Designing a minibinder against a Bacteroidota acyltransferase

The target was an acyltransferase from Bacteroidota.

Target sequence: MILNRLFRKIRTSIFLHGLKEKGKYISLFFPLTIEGKSNVSIGSNTGIGSYVHIWGGGGVKIGSNVLIAAHCCITSLGHNYHSSKIREGSMISKSVSIEDDVWLGYNVTVLPGVTIGKGSVIGAGSVVCSDIPPYSIAVGNPAKVIKRRIM

Starting binder sequence: DNEEAKEMIKEIRDYFESVDDVEEVDLDELKEEYKDMEEEEVDGVSGGAYEDGDDLYIVLSEDGKTYRARVN

All structures and binding effects described here are model predictions, not experimental findings.

The first trial made E51R in the binder's second strand, where E51 formed a salt bridge with target K9. The mutation was predicted to be advantageous and gave the new working design. R51 found no steady partner, but the binder shifted: its E4 paired with target R8, and its M8 packed against target N4 and R8, while some contacts were lost, including the hydrogen bond from binder Y15 to target H17. The benefit probably came from this repositioning.

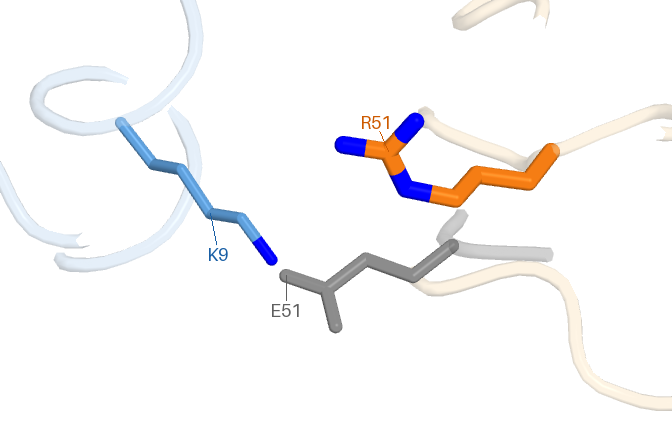
E51R beside target K9, with the old side chain gray, the new one orange and target residues blue. Here and below, any dashes link polar atoms that lie close in one sampled model; the text goes by what most predictions agree on, which may be fewer bonds.

A5E and M8L came next, both in the first helix. A5 only grazed target N4, whereas M8 lay against target N4, F7, R8 and R11. By the model, this variant was much less likely to bind, and it had no reliable pose. Branched leucine may lack methionine's reach, though the added glutamate could also be responsible.

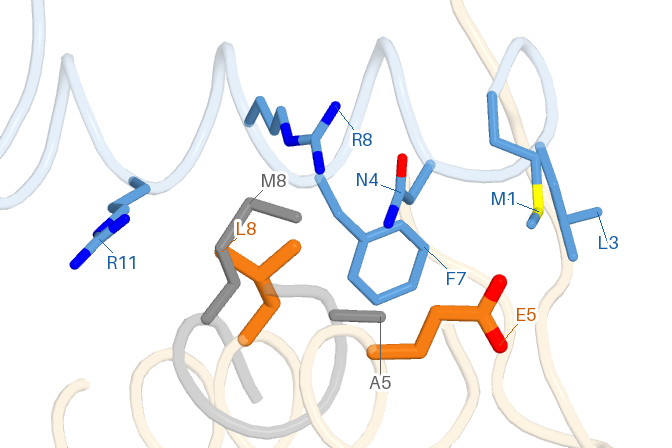
M8L and A5E near target N4, F7, R8 and R11.

The third trial combined V42Y and V71F. V42, in the first strand, rested on target F7, while loop residue V71 touched target S13 and made a backbone hydrogen bond to H17. The pair was predicted to be severely damaging. No convincing complex emerged, perhaps because an aromatic ring was too bulky at one or both sites.

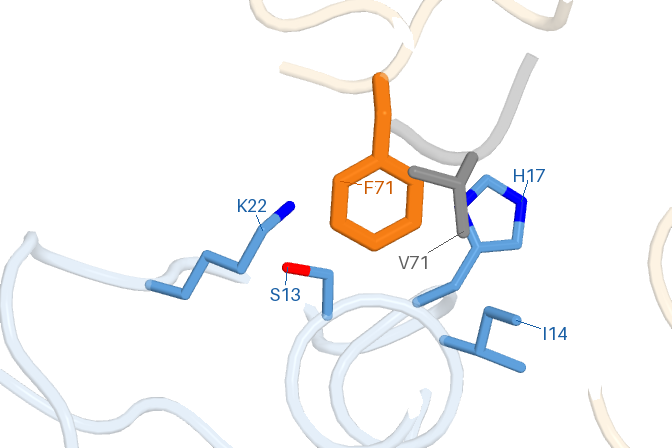
V71F with target S13, I14, H17 and K22.

Y15H was then paired with N72S. Y15, in the first helix, packed against target I14 and H17, and the terminal N72 brushed target H17 and K22. Binding became far less likely, by the model, which could not place the binder confidently. The smaller, more polar histidine is the likelier cause, though it was not tested alone.

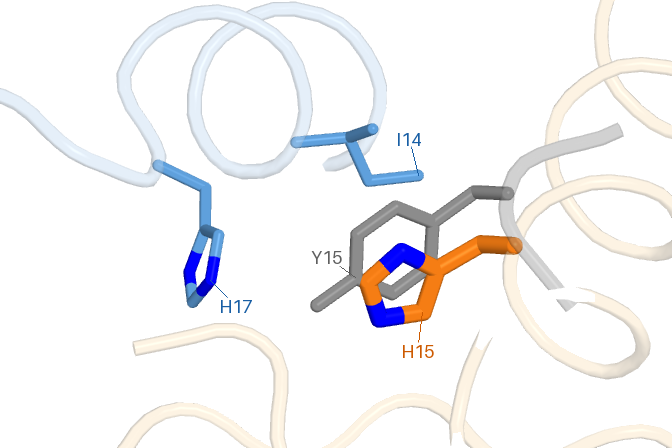
Y15H beside target I14 and H17.

I9D and V42G changed a helix residue and a strand residue that both touched target F7. The predicted damage was large, with no dependable pose. A charge and a missing side chain would each deprive that ring of nonpolar cover.

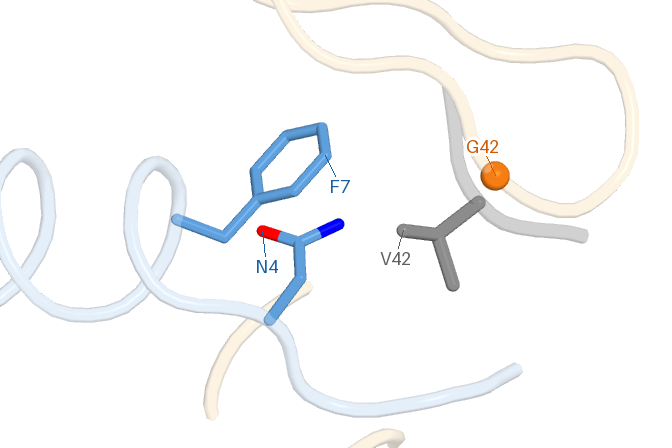
V42G near target N4 and F7.

Y15N revisited the contact with target I14 and H17, alongside G48L at a second-strand position that skimmed target L6 and I10. This variant was much less likely to bind, by the model, and its placement was uncertain. Losing the ring, crowding the strand or both could explain it.

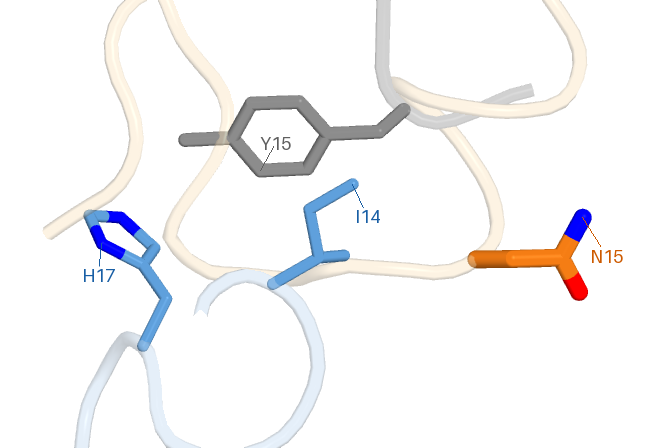
Y15N laid onto the earlier design's pose, with target I14 and H17.

In the seventh trial, E7D shortened a helix residue salt-bridged to target R11, and V71I enlarged the valine beside target S13 and H17. Though conservative, the mutations were together predicted to be highly damaging and left no trustworthy pose. Aspartate may have fallen short of the arginine, or isoleucine may have fitted poorly.

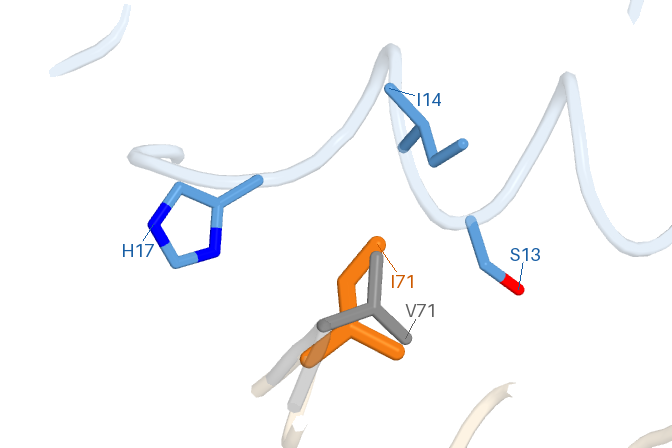
V71I with target S13, I14 and H17.

E11M, on its own, replaced a helix glutamate that both packed against target R11 and formed a salt bridge with it. The model rated the variant less likely to bind and gave no firm pose. Methionine keeps the length but loses the charge, which suggests that the charge mattered.

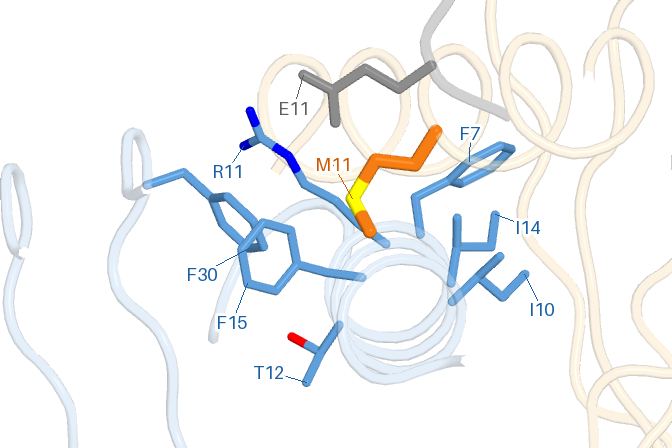
E11M laid onto the earlier design's pose, near target F7, I10, R11 and I14.

E4Q and I58V followed. E4 paired with target R8, and I58, in the third strand, covered target I10 and I14. The combination was predicted to be damaging. In a shifted pose, Q4 touched target L3, V58 reached only I10, and binder M8 traded target N4, R8 and R11 for L6 and I10. Either the lost salt bridge or the reduced packing could have contributed.

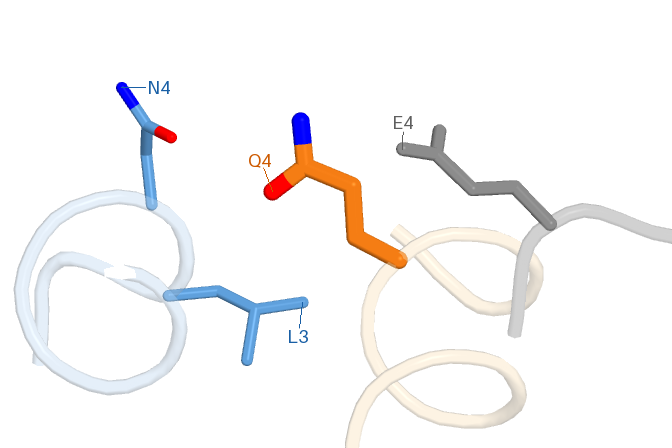
E4Q near target L3 and N4, with the old binder laid onto the new pose.

The tenth trial made only Y15S, at the residue lying against target I14 and H17. The predicted damage was severe, and no pose was reliable. With nothing else changed, this points to a need for the large ring, which a small hydroxyl-bearing side chain could not replace.

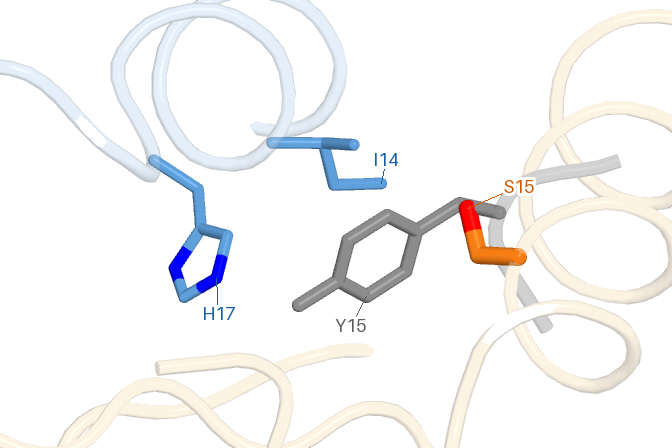
Y15S beside target I14 and H17.

L56Y altered a third-strand leucine that made only slight contact with target S13. By the model, the variant was less likely to bind. Y56 packed against target L6, K9 and I10, but the binder moved, so that its M8 left target R8 and R11 and its I9 left target F7. The new contacts apparently did not compensate for those the helix lost.

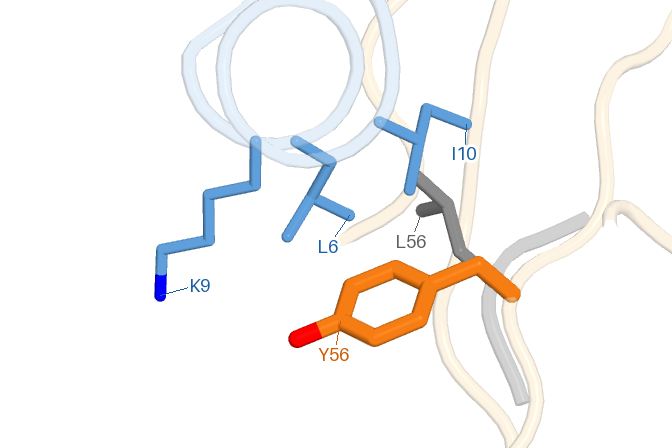
L56Y near target L6, K9 and I10, with the old binder laid onto the new pose.

E38Q and V42W both changed the first strand. E38 formed salt bridges with target R5 and K9 and touched L6, while V42 met target F7. The pair was predicted to be very damaging, and the model settled on no clear arrangement. Neutralizing E38 and inserting a bulky tryptophan are both plausible causes.

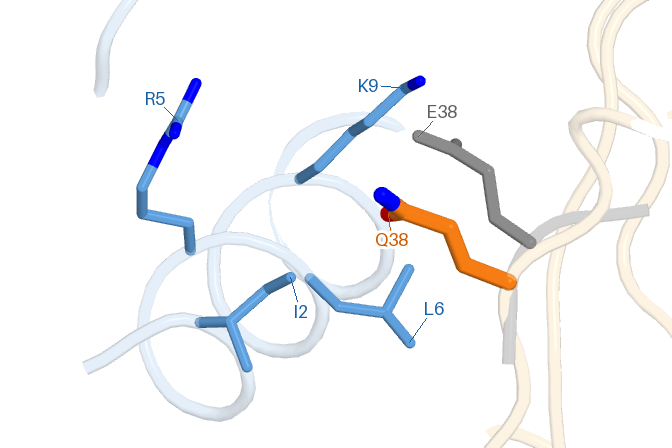
E38Q with target R5, L6 and K9.

Y15E put an acid in place of the ring on target I14 and H17. Binding was far less likely, by the model, with no credible pose. A carboxylate probably makes a poor cover for the nonpolar isoleucine.

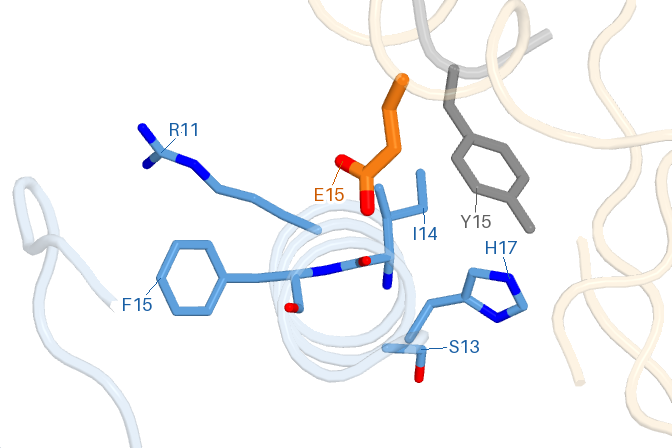
Y15E laid onto the earlier design's pose, near target R11, I14 and H17.

E38M and V42T returned to the glutamate between target R5 and K9 and the valine on target F7. Heavy damage was predicted, and the binder could not be placed with confidence. Threonine is about valine's size, so bulk is an unlikely cause here, leaving the lost charge at 38 or the added polarity at 42.

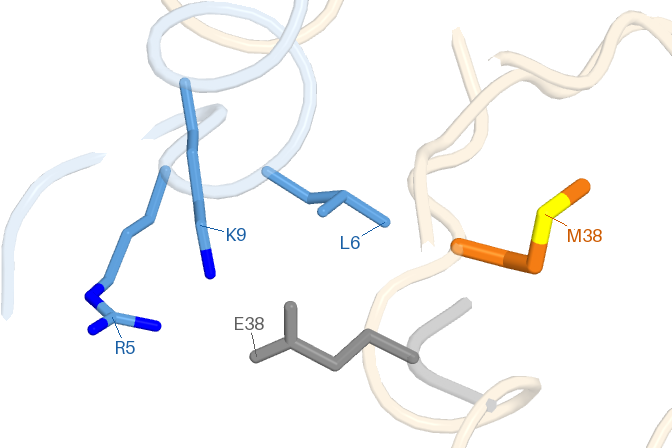
E38M laid onto the earlier design's pose, with target R5, L6 and K9.

E39L changed a strand residue at the fringe of target L6, and V71L changed the valine by target S13 and H17. The model judged this variant much less likely to bind and offered no secure pose. All three larger residues tried at 71 fared badly, hinting at limited room, but each came with a second mutation.

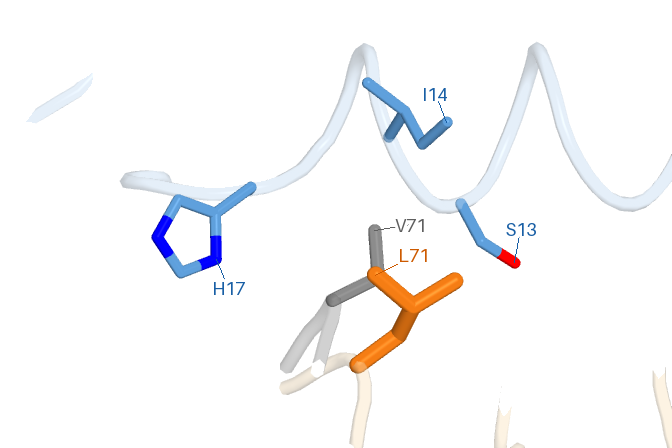
V71L with target S13, I14 and H17.

Y15F and L56Y were made together, at the tyrosine on target I14 and H17 and the leucine grazing target S13. The pair was predicted to be advantageous and became the working design. F15 kept both contacts, and Y56 this time packed against target S13. Binder E4 gained a salt bridge to target R11, although E11 lost its packing there and V71 lost its hydrogen bond to target H17. Since L56Y alone was unfavorable, Y15F made the difference in this background, perhaps by keeping the ring while shedding an unneeded hydroxyl. Whether Y56 helped it remained unknown.

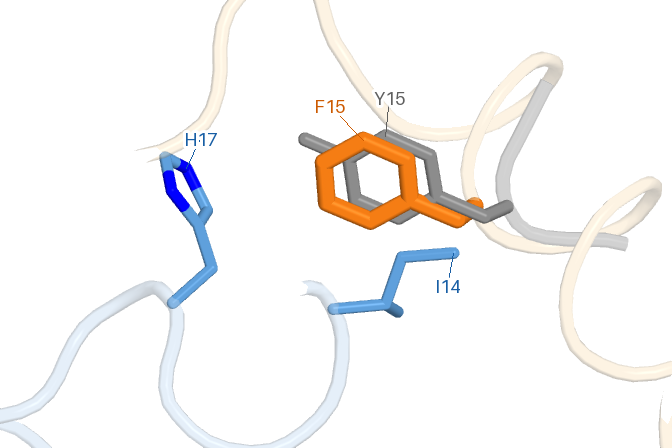
Y15F beside target I14 and H17.

K31R, in the second helix, was combined with R51E, which restored the original glutamate. Neither old residue had a steady target contact. The variant was more likely to bind, by the model, and was carried forward. Neither new residue made a steady contact either, so the contacts do not explain the gain. Arginine at 51 was evidently not needed in this background.

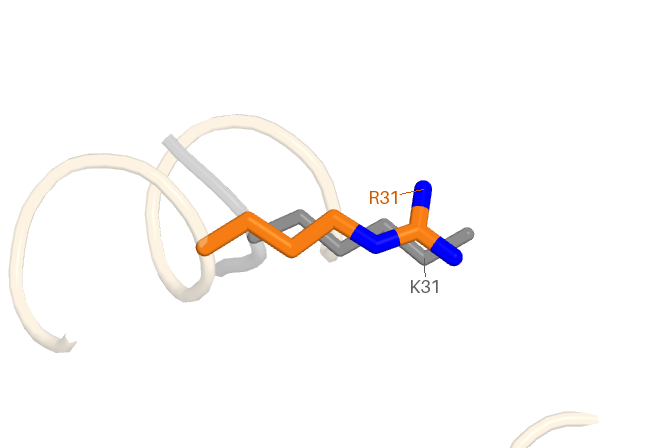
K31R, with no target residue close enough to be drawn.

E4V removed the glutamate now paired with target R8 and R11, and M37L changed a loop residue with no lasting target contact. The prediction was strongly damaging. L37 still made no steady contact, V4 touched target L3, and the binder shifted, losing hydrogen bonds from its E40 to the target backbone at R5 and L6. As with E4Q, losing the charge is a plausible but unisolated cause.

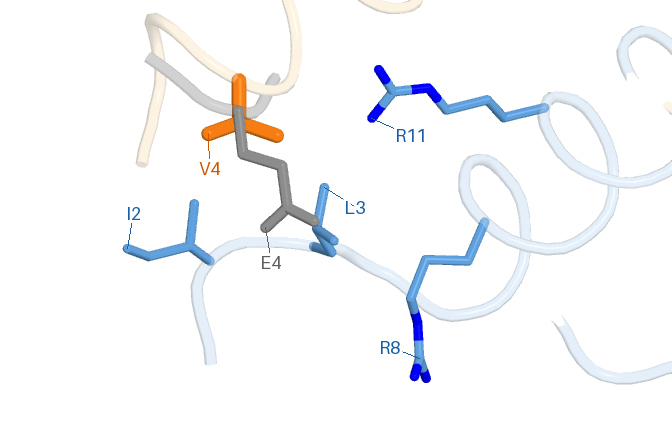
E4V near target L3, R8 and R11.

The best design overall came from the seventeenth trial and differed from the start by Y15F, K31R and L56Y. By the model, it was far more likely to bind than the starting design, and its interface was predicted with confidence.

Final binder sequence: DNEEAKEMIKEIRDFFESVDDVEEVDLDELREEYKDMEEEEVDGVSGGAYEDGDDYYIVLSEDGKTYRARVN

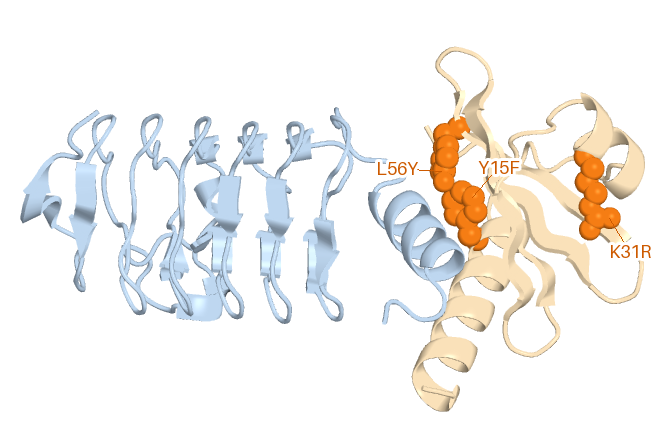
The final complex, with the target pale blue, the binder pale orange and side chains that differ from the start as orange spheres.

The predictions favor a binder that covers the nonpolar face of the target's N-terminal helix and pairs acids with the basic residues alongside it. Binder M8, I9, I12, V42 and V45 surrounded target F7, and binder I12 and I58 covered target I10 and I14. Position 15 favored a large aromatic ring against target I14 and H17, with phenylalanine in the best design, while binder Y56 and V71 rested on target S13.

Glutamates suited the charged edges: binder E4 with target R8 and R11, binder E11 with target R11, and binder E38 with target R5 and K9. Binder E40 accepted hydrogen bonds from the target backbone at R5, L6 and F7.

The clearest things to avoid, on these predictions, are a small or acidic residue at 15 and loss of the charge at 11. Neutralizing E4 or E38, shortening E7, and replacing M8, V42 or V71 also looked unfavorable, though only in paired mutations. Extra packing deserves caution when it displaces the binder's first helix, as it did with L56Y alone.